# Fitting a minibinder to a Sel1 repeat protein

The target, a Sel1 repeat family protein from Alphaproteobacteria: MSDNYDEGKAAYDARDYETAFTILKPLAEQGHAEAQYNLGIMYEFGQGIEQDSKEAAKWFYMAAEQGFVKAQYNLGAMYGNGEGVEKDSKEAAQWILMAAEQRHTDAQYKLGLIYGLCEDL

The starting binder, 88 residues long: SEASKERNRRAKKELKRIIEDLVIKPHLVDKKDLLNIIEIMQILFDDDESPERSKEKIKELKEYVESQKKISLEQIKEVLKQLVEIFN

The target site is mostly helical. It offers nonpolar side chains, including L97, L111 and I114, among charged ones such as K90, E91, E101 and K110. The binder meets it mainly with helices 1 and 2. All structures and outcomes here are computed rather than measured, with each mutation's effect inferred from how a model rates the interface.

## Helix 2 and its flanking loops

What does E2N + S4R + I40V do to the starting design?

The modelled interface deteriorates. Originally, binder I40 rests against target I114, S4 grazes target E91 and Q94, and E2 has no lasting contact. The variant cannot be placed reliably, and no single mutation can be blamed.

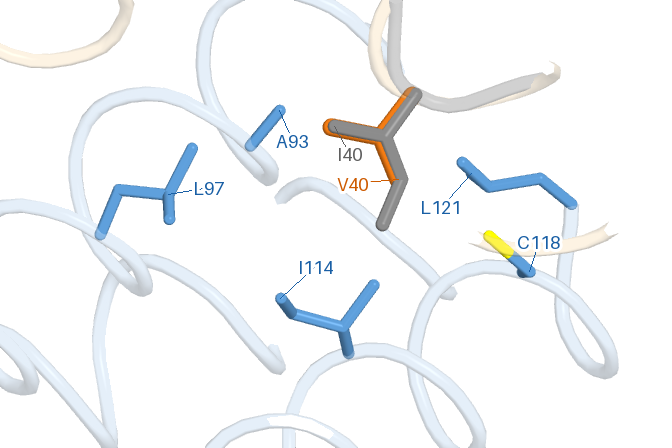
I40V, with the old side chain gray, the new one orange, and target A93, L97, I114, C118 and L121 blue. The close-ups each come from a single predicted structure, whose polar contacts are dashed; a bond that most other predictions lack is treated as absent in the text.

How does V29L + M41V + E49D compare?

It ranks lower, with no dependable binding arrangement. None of these binder positions, two in loops and one in helix 2, holds a steady target contact beforehand, so contacts do not explain the loss.

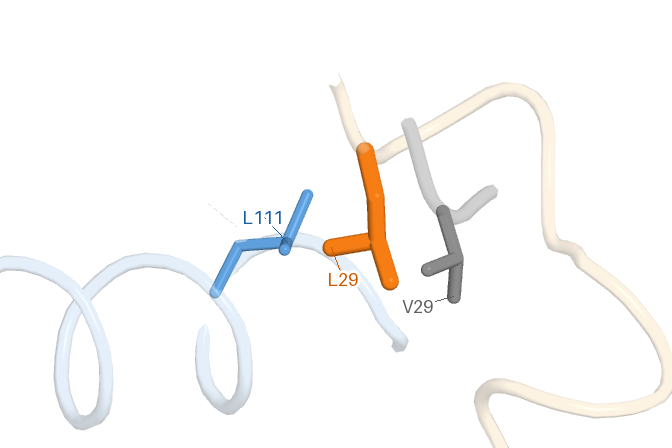
V29L beside target L111.

What follows from the loop mutation D47W alone?

Predicted binding is sharply reduced. Binder D47 only brushes target K90, and the variant's placement is uncertain. Tryptophan may be too bulky here, or the negative charge near that lysine may be missed.

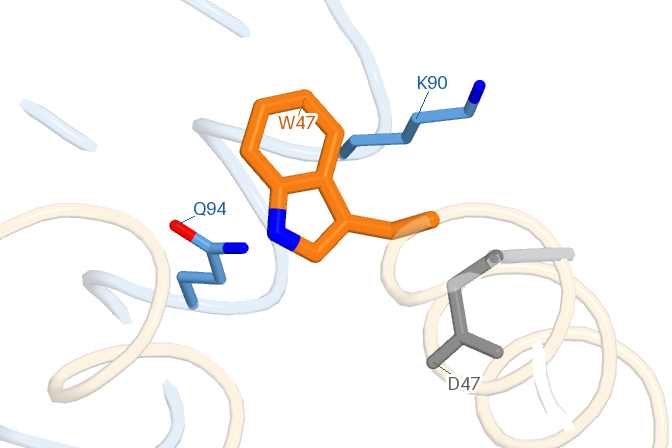
D47W with target K90 and Q94.

## Helix 1 and the neighbouring helix 2 surface

How does the binder fare with R7M + L15F + I37Y?

It ranks far lower, without a reliable pose. Binder R7 originally forms a salt bridge with target E91, hydrogen-bonds to Q94 and lies against W95 and M98; methionine cannot supply those polar bonds. Binder L15 and I37 touch target L97 and L111 respectively, where aromatic rings might crowd the fit.

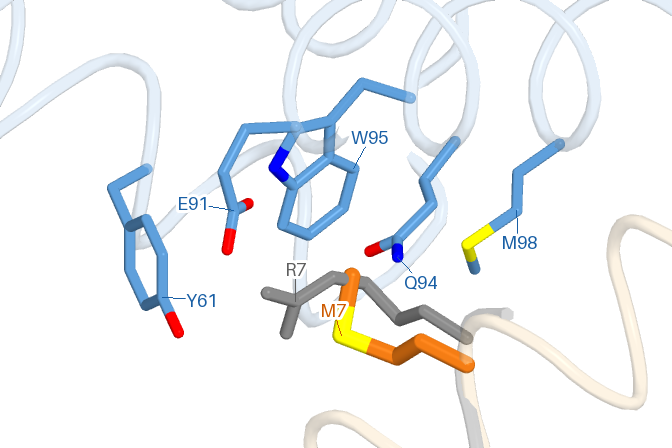
R7M, overlaid on the earlier pose, with target E91, Q94, W95 and M98.

And with R7K + I18F + I43F?

The modelled interface deteriorates severely, leaving the placement unresolved. Lysine keeps the charge of binder R7 but has less hydrogen-bonding capacity. The phenylalanines enlarge I18, which meets target A107, K110 and L111, and I43, which meets target S89, K90 and L121. Any of these changes could contribute.

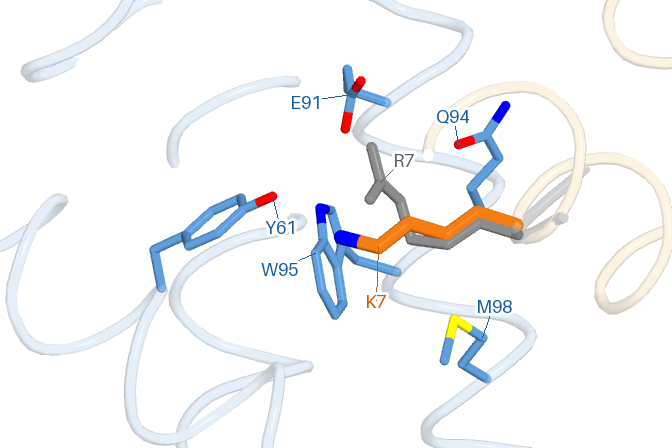
R7K, overlaid on the earlier pose, near target E91, Q94, W95 and M98.

What happens with S4R + I86V, at opposite ends of the chain?

Predicted binding is reduced. Binder S4 only skims target E91 and Q94, while I86 in helix 4 has no regular target partner. Without a trustworthy model of this complex, the cause stays open.

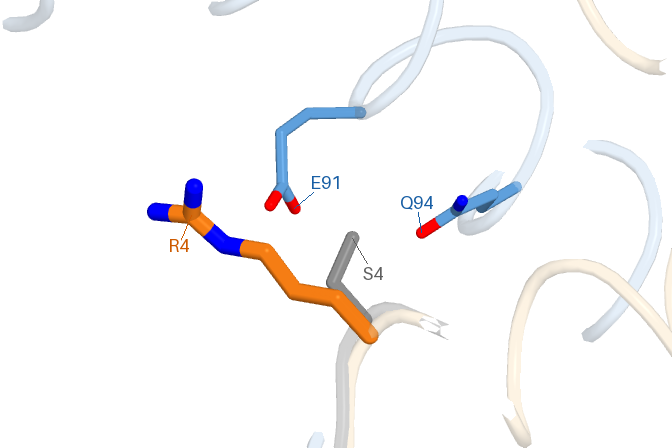
S4R beside target E91 and Q94.

What does M41Q do alone in helix 2?

Predicted binding is essentially unchanged. Neither methionine nor glutamine steadily touches the target, which may be why a polar replacement is tolerated. The starting sequence remains the best design so far.

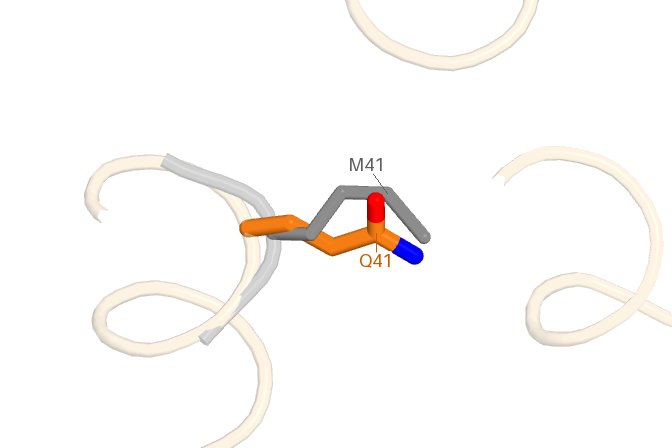
M41Q, with no target residue near enough to draw.

Where does S4R + H27E rank?

It ranks higher and becomes the best design so far. Where serine hardly reached, binder R4 forms salt bridges with target D88 and E91 and a backbone hydrogen bond to Q94. Loop position 27 has no steady contact before or after. Elsewhere, binder K32 gains target Y115 and D33 gains target L111, while binder N36 and L22 lose those respective partners.

Arginine plausibly suits this acidic patch. Yet S4R also appears in two lower-ranking trials, so the gain belongs to the pair.

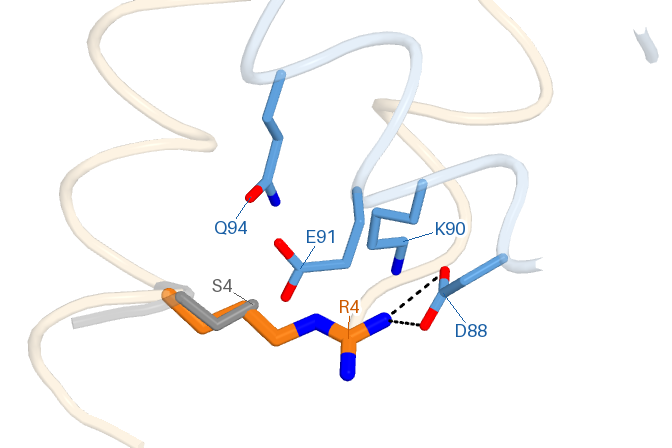
S4R among target D88, K90, E91 and Q94.

Building on that pair, what does R4Y + N36W do?

The modelled interface deteriorates greatly. Binder Y4 lies against target K90, E91 and Q94 and keeps the backbone hydrogen bond, but the salt bridges disappear. Binder W36 adds target Y115 and E119 to the existing C118 contact, and I40 shifts from target L117 to I114. The extra packing may not repay the lost charge pairing, or the tryptophan may disturb helix 2.

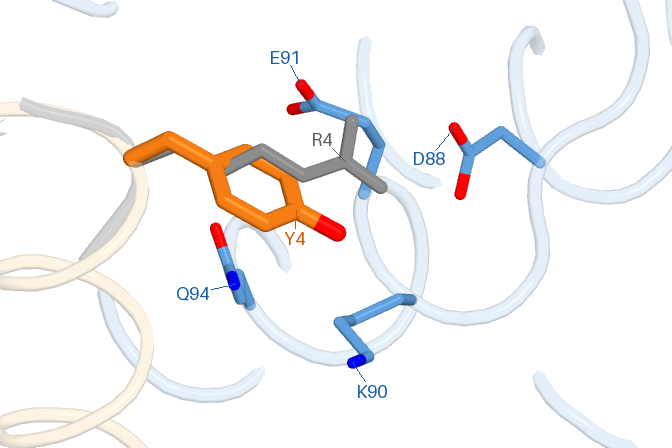
R4Y among target D88, K90, E91 and Q94.

## Around target L111 and L117

How does D33Q in helix 2 perform?

Predicted binding is improved, and the mutation is carried forward. Both side chains contact target L111, and binder L22 now regains that leucine too. A neutral amide is probably easier to accommodate beside a hydrophobic residue than a charged carboxylate.

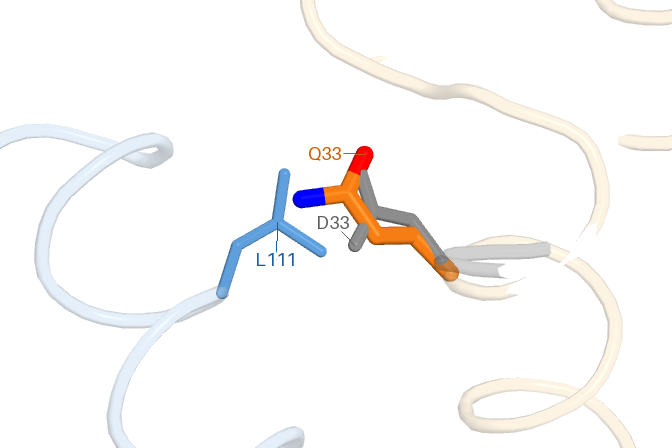
D33Q next to target L111.

What comes of L22F + L28Y + I43H?

The design ranks far lower and has no convincing docked arrangement. Beforehand, binder L22 sits against target A107 and L111, loop residue L28 against target Q108, and I43 against target S89 and K90. Rings may fit poorly where these aliphatic side chains sat, though the trial cannot separate their effects.

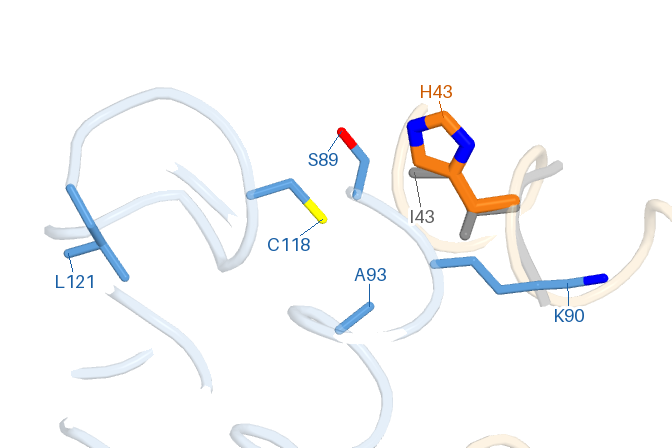
I43H with target S89, K90, A93, C118 and L121.

What about I40V + M41Q + K70E?

The modelled interface improves, and all three mutations join the best design so far. Binder I40 touched target L117 and C118; the smaller valine keeps only L117. Position 41 and loop position 70 still lack steady contacts, and binder L28 loses target Q108. These contacts do not explain the gain, and I40V earlier ranked lower in different company.

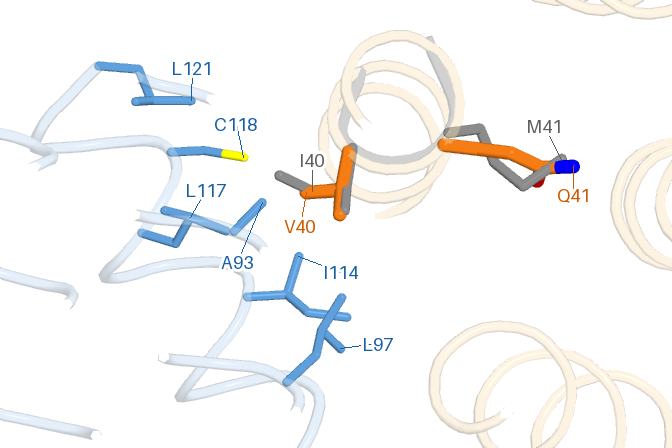
I40V and M41Q with target A93, L97, I114, L117, C118 and L121.

How does this design respond to L22F + D47Q?

Predicted binding falls steeply, and the pose becomes uncertain. Phenylalanine may overfill the space binder L22 occupies against target A107 and L111, while glutamine removes a negative charge near target K90. Both ideas fit the earlier trials, but neither is isolated here.

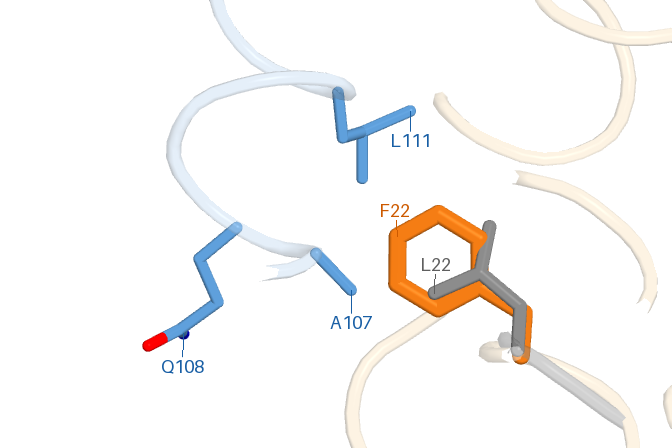
L22F facing target A107, Q108 and L111.

## The middle of helix 1 and its surroundings

What is the effect of L15V alone?

It ranks far lower. Binder position 15 touches target L97 with either side chain, so no lost partner accounts for the drop. Valine is shorter and less favourable in helices, and may loosen the packing or destabilize helix 1.

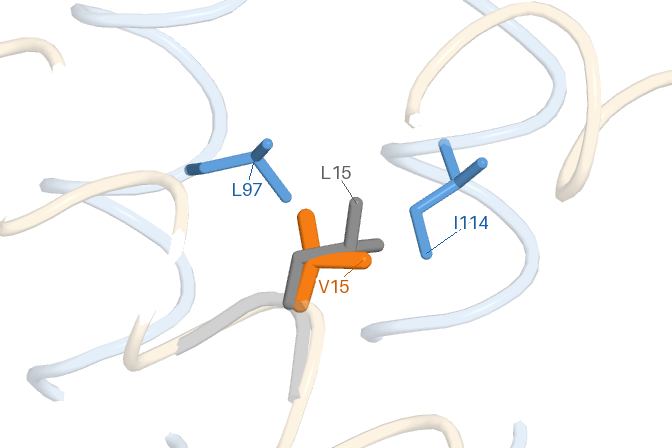
L15V near target L97 and I114.

And I18K, one helical turn along?

The modelled interface deteriorates drastically. Binder I18 nestles against target K110 and I114, whereas lysine merely grazes target Y115. Binder E14 also loses its salt bridge to target K110, and binder L22 and I37 lose target A107 and L111 respectively. A positive charge in this nonpolar packing, beside a target lysine, probably unsettles the surrounding interface.

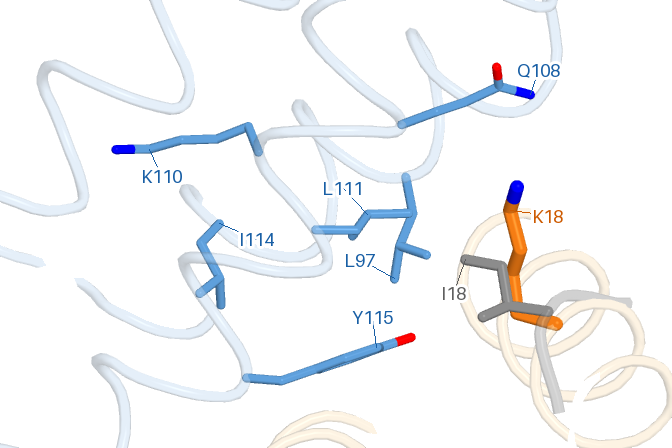
I18K with target L97, Q108, K110, L111, I114 and Y115.

Where does R17K + I43K leave the design?

Predicted binding is greatly reduced, with no reliable placement. Binder R17 by now only brushes target E101, while I43 leans on target S89 and K90. Repulsion between binder K43 and target K90 is plausible, but R17K may contribute too.

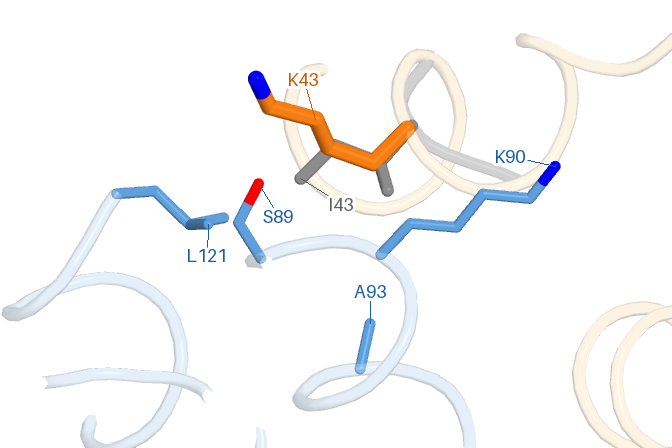
I43K near target S89, K90, A93 and L121.

What results from R17Y + V29L?

This variant ranks far lower. Binder Y17 gives up arginine's faint contact with target E101, while L29 turns a glancing contact with target L111 into packing. Binder R10 gains target M98, and L22 loses target A107. Lost charge attraction or displacement of L22 may outweigh the added contacts.

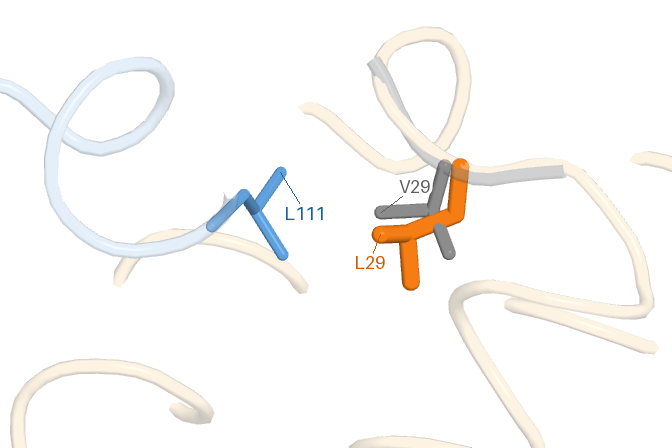
V29L alongside target L111.

## The whole interface

The best design overall carries S4R + H27E + D33Q + I40V + M41Q + K70E. It ranks far higher than the start, and its interface is predicted with confidence.

Its sequence: SEARKERNRRAKKELKRIIEDLVIKPELVDKKQLLNIIEVQQILFDDDESPERSKEKIKELKEYVESQKEISLEQIKEVLKQLVEIFN

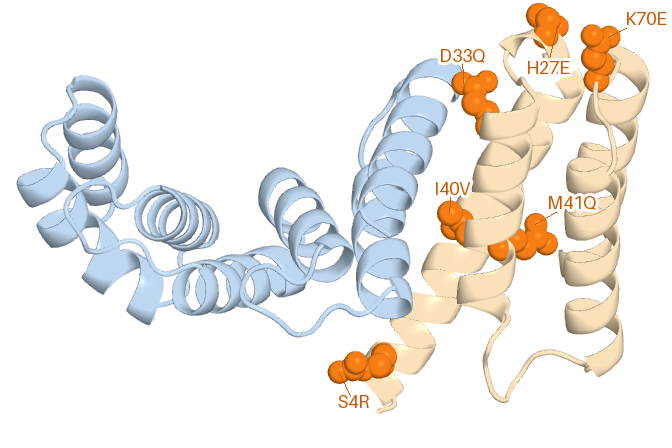
The final complex, with the target pale blue, the binder pale orange and the changed side chains as orange spheres.

The predictions favor complementary charges along binder helix 1: R4 and R7 at target E91, R10 at target E101, and E14 at target K110. Binder K32 pairs with target E119. Hydrogen bonds link binder R7 and N8 to target Q94, and a backbone hydrogen bond joins binder D46 to target K90.

For packing, they favor aliphatic binder side chains: A11 and L15 on target L97, I18 on target K110 and I114, L22 and I37 on target L111, V40 on target L117, and I43 on target S89 and K90. At binder position 33, neutral glutamine is preferred to aspartate.

Single mutations argue against valine at binder position 15, lysine at 18 and tryptophan at 47. Combined mutations suggest, less directly, keeping the helix 1 arginines and I43 and avoiding new aromatic rings at the interface: every trial that introduces such a ring ranks far lower.